Target, a type II toxin-antitoxin system RelE/ParE family toxin from Prolixibacteraceae: MKVSYSKQFIKDIKKYPQFKNKMKEIIADFQNAESLLNISHIKKLQSTTDNDYRLRVGNFRIGFSKNENTIFFKRFLHRKDIYKYFP

Starting binder, a nanobody (VHH) of 118 residues: QVQLQESGGGLVQPGGSLRLSCIASGRTDSIYYMGWFRQVPGKERTFVSGINLSNDRTYYVNSVKGRFTISRDRAKNTVYLQMNSLKPEDTAVYYCAAEAGGPSDLYWGQGTQVTVSS

Predicted starting complex, target first:
Amino acid sequence: MKVSYSKQFIKDIKKYPQFKNKMKEIIADFQNAESLLNISHIKKLQSTTDNDYRLRVGNFRIGFSKNENTIFFKRFLHRKDIYKYFP
Amino acid sequence: QVQLQESGGGLVQPGGSLRLSCIASGRTDSIYYMGWFRQVPGKERTFVSGINLSNDRTYYVNSVKGRFTISRDRAKNTVYLQMNSLKPEDTAVYYCAAEAGGPSDLYWGQGTQVTVSS
């Protein structure tokens, strides 16, 4: 699948340099996947406008959307914060 | 809307075999990918195997490669998981899943229990 990133996602991941290698692995997994069902720990969120999803990464969460074959990473937040700021 | 119905779970000894089936019904023409996940109590569902319904390309988690085989019957809208050389660590509830095309939607079956115990 094609992968893209919001400016806010880039800011979010810069706050946690310890996740740099894990994030590279996750991005590669999405790039090599043909379906969200190739990837564990994904949950679809209820949304009226976007197809928004959440991926668990330890105590952190990635918020993203999927449109056709394109994944758009929006947020990288601790599980305590993700529901306040994503979607 | 899509409904998924699993069958074929049960109790088996280590080294044994089971064949899981998943029948898709409803509006199945938009489904482009189907697969199997498994869940152990207290943990999230994890990927086991999947198949792209356009080209029959298959995927496996490393722990099941060489032991599990995913296949499908196009005429019956059915996906199979042949599980050979079963181990106690394969004990889980197995869920069938499907992804439909645009807008993206995920469908899940009810789950079938697989227990591998001596």
């Amino acid at each position: 699948m094609k992968v893209s990133y919001s400016k806010q996602f880039i800011k979010d991941i810069k706050k946690y340099p310890q996740f740099k290698n894990k994030m590279k692995e996750i991005i590669a997994d999405f790039q090599n996947a043909e379906s969200l069902l190739n990837i564990s720990h994904i949950k679809k969120l209820q949304s009226t406008t976007d197809n928004d999803y959440r991926l668990r990464v330890g105590n952190f969460r990635i918020g993203f959307s999927k449109n056709e074959n394109t994944i758009f990473f929006k947020r990288f937040l601790h599980r305590k914060d993700i529901y306040k700021y994503f979607p | 809307q899509v409904q998924l119905q699993e069958s074929g779970g049960g109790l088996v000894q280590p080294g044994g075999s089971l064949r899981l089936s998943c029948i898709a019904s409803g509006r199945t023409d938009s489904i482009y990918y189907m697969g199997w996940f498994r869940q152990v109590p207290g943990k999230e569902r994890t990927f086991v195997s999947g198949i792209n319904l356009s080209n029959d390309r298959t995927y496996y988690v490393n722990s099941v490669k060489g032991r599990f085989t995913i296949s499908r019957d196009r005429a019956k809208n059915t996906v199979y998981l042949q599980m050979n050389s079963l181990k106690p660590e394969d004990t889980a509830v197995y869920y069938c899943a499907a992804e439909a095309g645009g807008p993206s939607d995920l469908y899940w079956g009810q789950g079938t229990q697989v227990t591998v115990s001596s």

The site on the target centred on a helical stretch, Leu36, Leu37 and Asn38. Around it lay the loop residues Glu34, Ser35, Ser40, His41 and Asn51, and the strand residues Ile42, Lys44, Tyr53 and Lys66. Numbering is sequential along each chain and follows no antibody scheme.

In the starting design, target Leu37 was surrounded by binder Tyr33 in CDR1, Ala97, Glu99 and Leu106 in CDR3, and Phe37, Phe47 and Trp108 in the framework. Polar contacts ringed this patch, including salt bridges from binder Glu99 to target Lys66 and from binder Asp105 to target Lys44.

All structures and outcomes here were predicted by a model, and none was measured in an experiment. Each variant was built on and compared with the reference, meaning the best design up to that point.

## Variant 1: Y33S, Y59L, E99N

The predicted effect of combining Y33S, Y59L and E99N was strongly negative. In the reference, binder Tyr33 lay against target Ser35, Leu37 and Asn38, and Tyr59 in CDR2 hydrogen-bonded to target Glu34. Binder Glu99 paired with target Lys66 and hydrogen-bonded to Ser35 and the Leu36 backbone. The variant could not be placed reliably. Losing two aromatic rings and a charge probably removed too much, though no single substitution could be blamed.

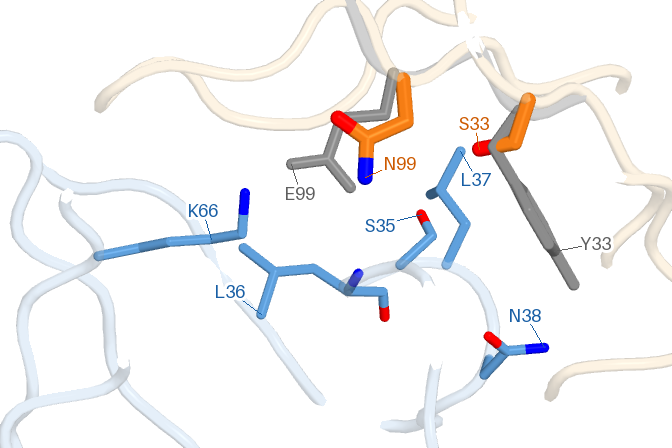
E99N and Y33S laid onto the reference pose, with old side chains in gray, new ones in orange, and target Ser35, Leu36, Leu37, Asn38 and Lys66 in blue. Here and below, any dashes link polar atoms that lie close in one sampled model; only those that persist from model to model count as bonds in the text.

## Variant 2: N52Y, A98G, S104I

With N52Y, A98G and S104I, the binder scored far below the starting design. Binder Asn52 in CDR2 had hydrogen-bonded to target Glu34, and Ser104 in CDR3 to target Tyr53, while Ala98 only grazed target Leu37. Two small polar side chains became bulky ones, which may not have fitted, but there was no dependable model of the complex to confirm this.

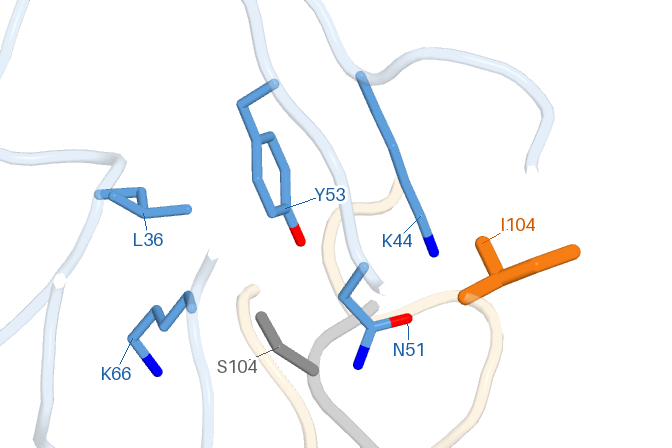
S104I laid onto the reference pose, near target Lys44, Asn51 and Tyr53.

## Variant 3: A97G

A97G was predicted to improve binding, and this variant became the reference. Binder Ala97, at the base of CDR3, had rested against target Leu37, which glycine hardly reached. Binder Ser104 now packed against target Asn51 and Tyr53, binder Tyr33 traded its contacts with target Asn38 for packing on Glu34, and framework Glu44 stopped packing against target Arg56. Removing the methyl group may have let the surrounding residues settle more favorably.

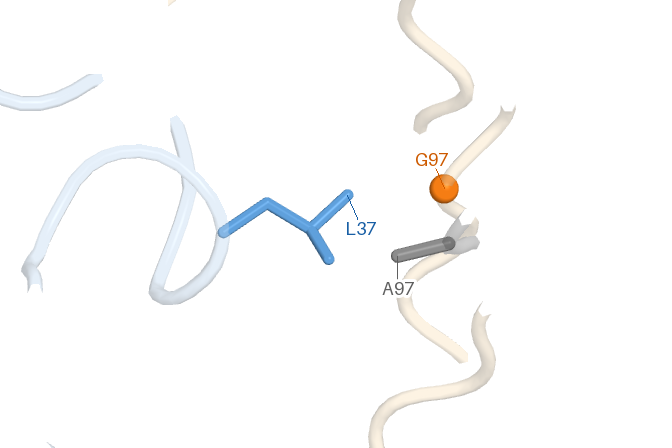
A97G beside target Leu37.

## Variant 4: Y33L, E99K, D105E

Together, Y33L, E99K and D105E were expected to reduce affinity sharply. No trustworthy binding geometry emerged. E99K put a positive charge where the binder had paired with target Lys66, so repulsion was plausible. However, Y33L also removed the ring lying on target Glu34, Ser35 and Leu37, and D105E lengthened the partner of target Lys44, leaving the cause unresolved.

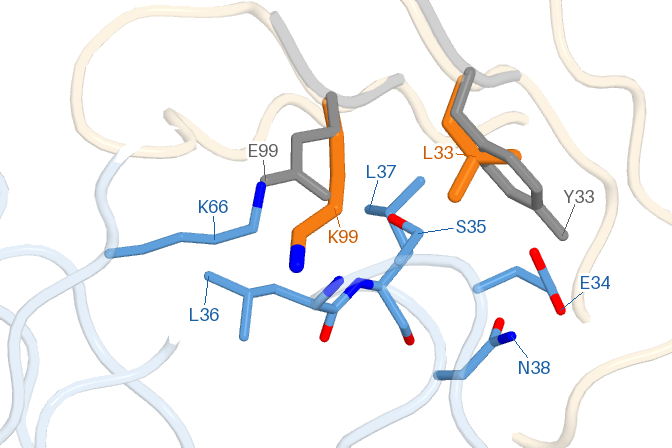
E99K and Y33L superimposed on the reference pose, with target Glu34 through Asn38 and Lys66.

## Variant 5: L106I

L106I was predicted to be very harmful. Binder Leu106 had nestled among target Leu36, Leu37, Ile42 and Tyr53, whereas isoleucine kept only Leu36. Binder Glu99 also lost its packing on target Leu36, and binder Tyr33 shifted from target Glu34 back to Asn38. Isoleucine matches leucine in size but branches closer to the backbone, so this hydrophobic patch appeared to be selective for shape.

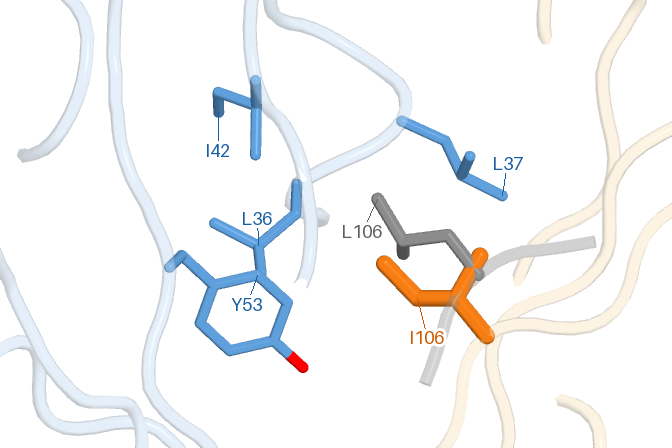
L106I among target Leu36, Leu37, Ile42 and Tyr53.

## Variant 6: Y33F, G97A, S104L

The variant carrying Y33F, G97A and S104L scored far below the reference. It removed the hydroxyl of binder Tyr33, restored the methyl at 97 and enlarged Ser104. That serine had made backbone hydrogen bonds with target Lys44, Asn51 and Tyr53, as well as a side-chain bond to Tyr53. Leucine may have crowded this close approach, but the complex was too uncertain to read and the substitutions were not separated.

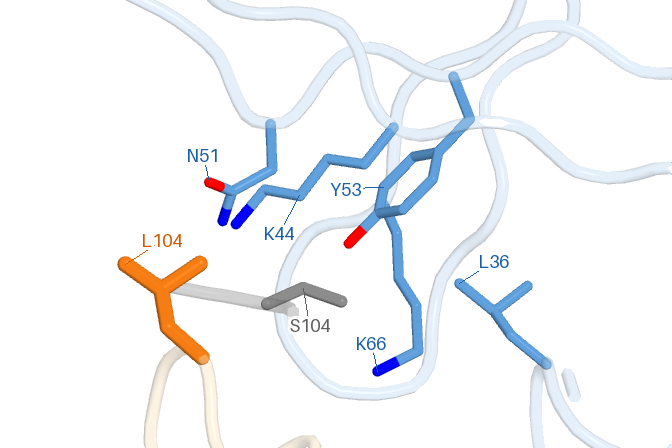
S104L with target Leu36, Lys44, Asn51, Tyr53 and Lys66.

## Variant 7: D105F

D105F in CDR3 was predicted to impair binding severely. Binder Asp105 had formed a salt bridge with target Lys44 and a backbone hydrogen bond with target Tyr53. Phenylalanine made neither and simply leaned on Lys44. Next door, binder Ser104 lost its backbone bond to target Lys44 and its packing on Asn51 and Tyr53, suggesting that the ring disturbed the seating of this part of the loop.

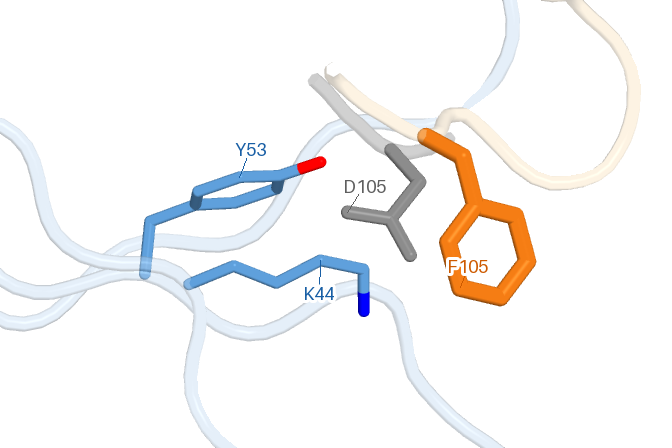
D105F next to target Lys44 and Tyr53.

## Variant 8: S104T

S104T had a negative predicted effect. Threonine kept the backbone hydrogen bonds to target Lys44 and Tyr53, but lost the contacts with target Asn51, along with the packing and side-chain bond to Tyr53. Binder Asp105 gained packing on target Lys44 while losing its backbone bond to Tyr53. Although the hydroxyl remained, an extra methyl seemed to be more than this spot could comfortably hold.

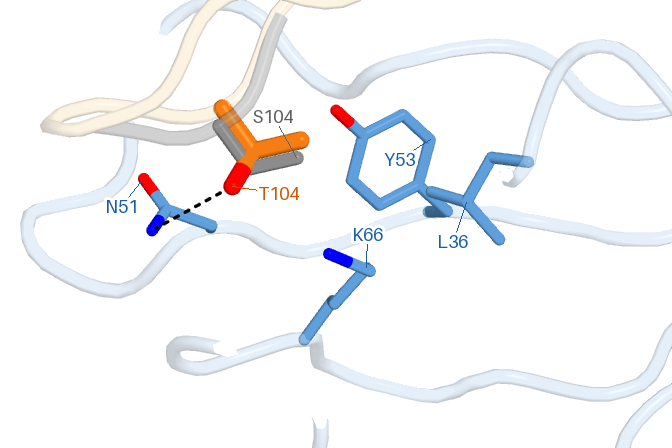
S104T with target Leu36, Asn51, Tyr53 and Lys66.

## Variant 9: D105N

D105N was expected to enhance affinity and was carried forward alongside A97G. Asparagine gave up the salt bridge to target Lys44 but preserved the backbone hydrogen bond to target Tyr53. The contacts alone did not explain the gain. One possibility is that the salt bridge failed to repay the cost of stripping water from a charged group. The result also suggested that D105F had suffered from its bulk more than from losing the charge.

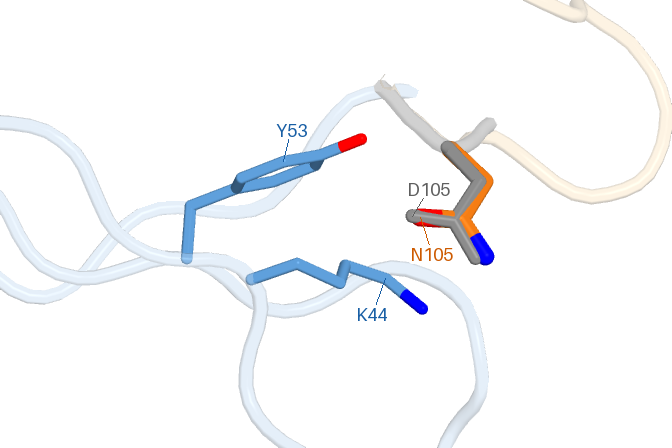
D105N beside target Lys44 and Tyr53.

## Variant 10: N52R

N52R scored far below the new reference. Binder Asn52 had no persistent target contact by this stage, and arginine added both a salt bridge to target Glu34 and a hydrogen bond to its backbone. In CDR3, however, binder Ser104 lost its packing and side-chain bond to target Tyr53, and binder Asn105 lost its backbone bond to the same residue. The new CDR2 contact may have come at the expense of a more valuable fit there.

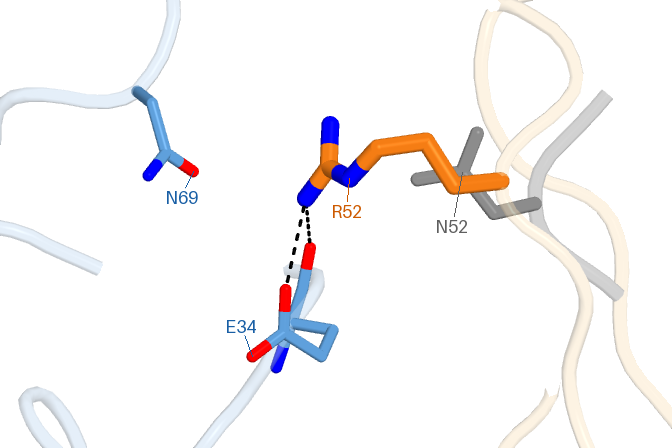
N52R with target Glu34 and Asn69.

## Variant 11: L106I

L106I, now in the presence of Asn105, was again expected to reduce affinity greatly. Isoleucine retained target Leu36 and lost Leu37, Ile42 and Tyr53. Binder Glu99 no longer packed against target Leu36, nor binder Ser104 against target Tyr53. Renewed contacts between binder Tyr33 and target Asn38 evidently did not compensate.

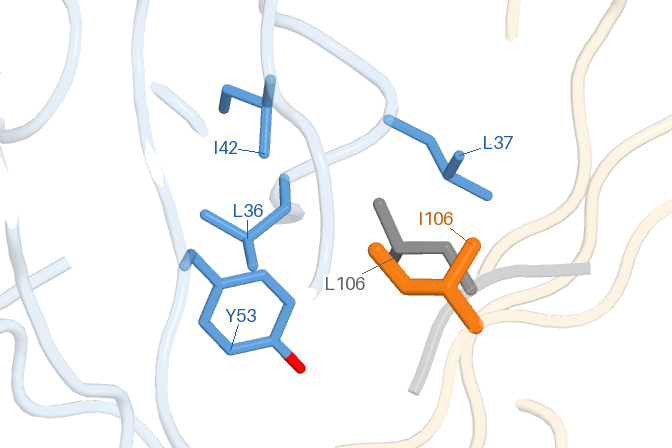
L106I facing target Leu36, Leu37, Ile42 and Tyr53.

## Variant 12: G97A

The reversion G97A was predicted to be harmful, so glycine stayed. Alanine regained its packing on target Leu37, and polar contacts formed from binder Tyr33, Glu44 and Asn52 to target Asn38, Arg56 and Glu34, respectively. Binder Leu106, though, lost touch with target Ile42. A fully seated leucine may have been worth more than these peripheral bonds, which would also account for the benefit of A97G.

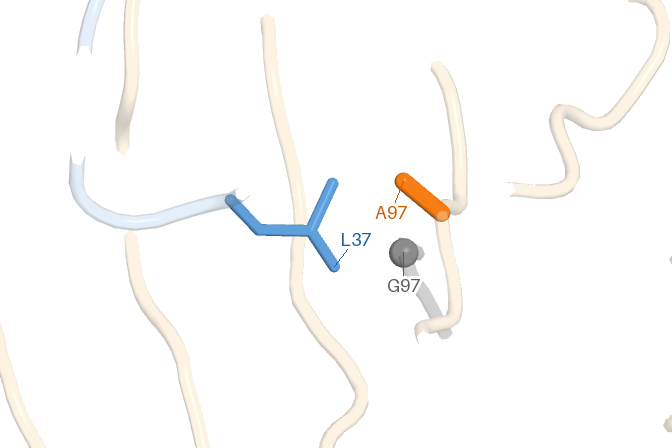
G97A next to target Leu37.

## Variant 13: N52R, N55S, L106I

Combining N52R, N55S and L106I had a strongly negative predicted effect. Binder Asn52 and Asn55 in CDR2 had made no lasting target contacts, while Leu106 had filled the hydrophobic patch. The new contacts could not be modelled with confidence. N52R and L106I had each scored poorly alone, so the outcome said little about N55S.

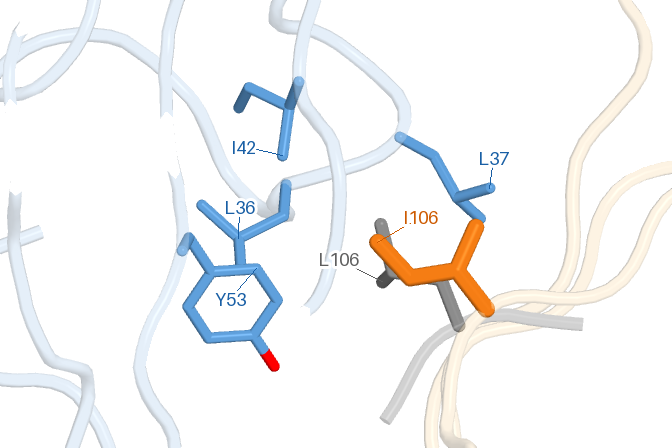
The L106I substitution with target Leu36, Leu37, Ile42 and Tyr53.

## Variant 14: Y32F, M34V, A100S

Y32F, M34V and A100S were jointly predicted to be helpful, and all three entered the reference. In CDR1, binder Tyr32 had hydrogen-bonded to target Lys66, whereas phenylalanine, lacking the hydroxyl, only brushed target Glu34 and Lys66. Binder positions 34 in CDR1 and 100 in CDR3 had no consistent target contact before or after. The contacts therefore offered no explanation. An effect on loop shape or internal packing was possible, but no one substitution could be credited.

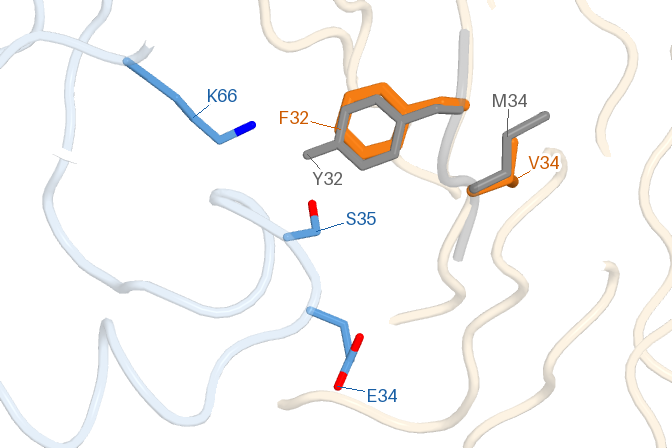
Y32F and M34V with target Glu34, Ser35 and Lys66.

## Variant 15: S104P, N105D, L106Y

The adjacent substitutions S104P, N105D and L106Y were predicted to impair binding heavily. The binder shifted on the target. Proline, which has neither a backbone NH nor a hydroxyl, kept none of the contacts of Ser104. Binder Asp105 lacked the backbone bond to target Tyr53, and Tyr106 reached target Leu36 and Leu37 but not Ile42 or Tyr53. Binder Glu99 also lost its hold on target Leu36. The segment appeared to have come away from the target's strand residues, though the share of each substitution was unknown.

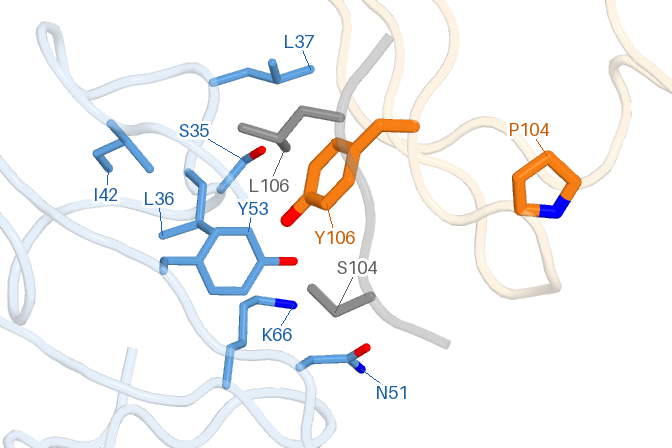
L106Y and S104P near target Leu36, Leu37, Ile42, Asn51 and Tyr53.

## Variant 16: L106I

On the updated reference, L106I once more scored far below the leucine version. This time isoleucine held both target Leu36 and Leu37, and no contacts changed elsewhere, but target Ile42 and Tyr53 were still lost. Every variant with L106I alone shared that loss, making it the likeliest cause.

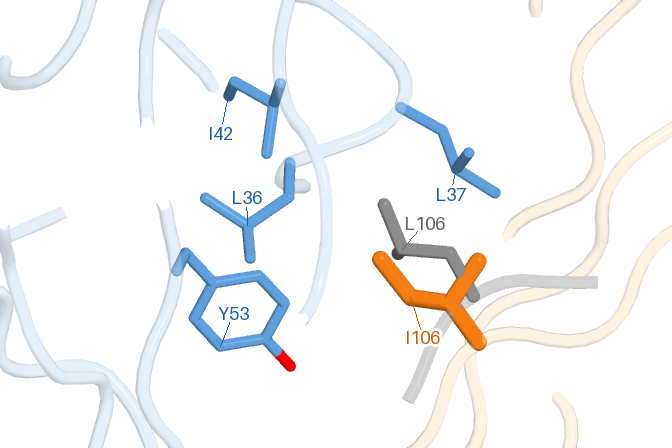
L106I alongside target Leu36, Leu37, Ile42 and Tyr53.

## Variant 17: Y33H

Y33H was expected to reduce affinity. Binder Tyr33 had spanned target Glu34, Ser35 and Leu37, while histidine rested on Ser35 alone. Binder Ser104 also lost its backbone hydrogen bond to target Lys44. The smaller, more polar ring probably covered this surface less well.

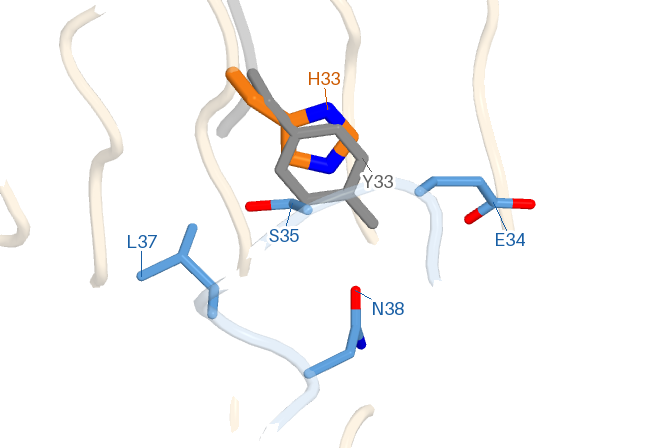
Y33H with target Glu34, Ser35, Leu37 and Asn38.

## Variant 18: Y33L

For Y33L, the predicted effect was strongly negative. Leucine stayed against target Glu34 and Ser35 but missed Leu37. Binder Asn105 gained packing and a hydrogen bond with target Lys44 and lost its backbone bond to target Tyr53. Histidine and leucine both gave up target Leu37, and the larger penalty for leucine hinted that a flat ring mattered as well.

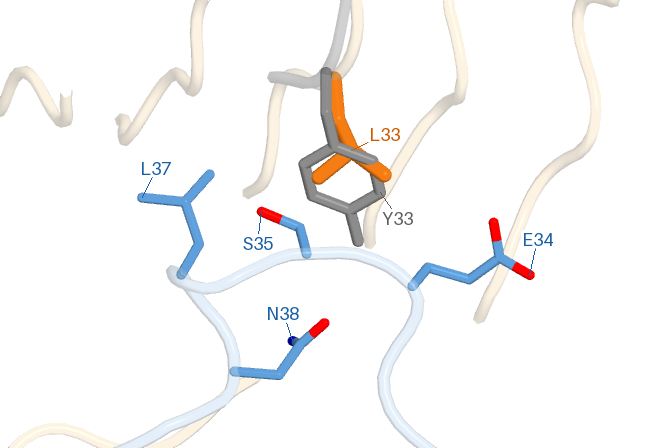
Y33L beside target Glu34, Ser35, Leu37 and Asn38.

## The resulting design

The best design was variant 14, which carried Y32F, M34V, A97G, A100S and D105N. It scored far above the starting design, and its interface was predicted with confidence.

Final sequence: QVQLQESGGGLVQPGGSLRLSCIASGRTDSIFYVGWFRQVPGKERTFVSGINLSNDRTYYVNSVKGRFTISRDRAKNTVYLQMNSLKPEDTAVYYCGAESGGPSNLYWGQGTQVTVSS

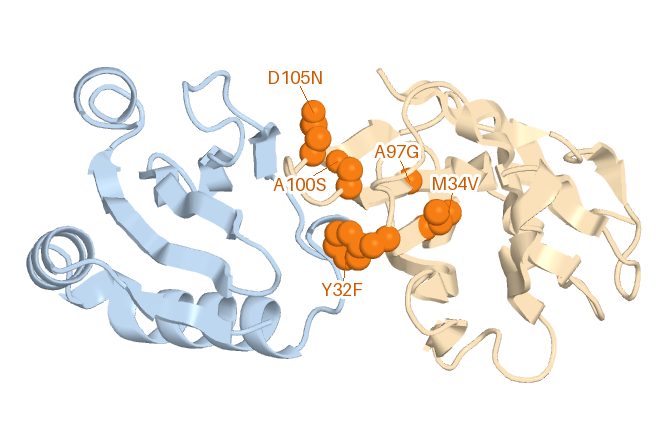
The whole final complex, with the target in pale blue, the binder in pale orange and the side chains that differ from the start as orange spheres.

## What the predictions favored

The predictions favored a binder that enclosed target Leu37 and laid CDR3 closely against target Tyr53. Binder Tyr33, Phe37, Leu106 and Trp108 formed the hydrophobic centre. Position 106 called for leucine, which also reached target Ile42 and Tyr53, and position 33 did best with the large aromatic ring of tyrosine. Glycine was preferred to alanine at 97, small polar serine at 104, and neutral asparagine at 105.

Around this centre, binder Glu99 engaged target Ser35, Leu36 and Lys66, binder Tyr59 bonded to target Glu34, and binder Glu44 to target His41. None was substituted alone, so the case for keeping these two acids and the tyrosine rested mainly on their modelled contacts.

The predictions disfavored branching near the backbone at binder positions 104 and 106, a bulky ring at 105, smaller side chains at 33, and arginine at 52. Extra hydrogen bonds or salt bridges at the rim did not pay when CDR3 lost contacts with target Ile42 or Tyr53.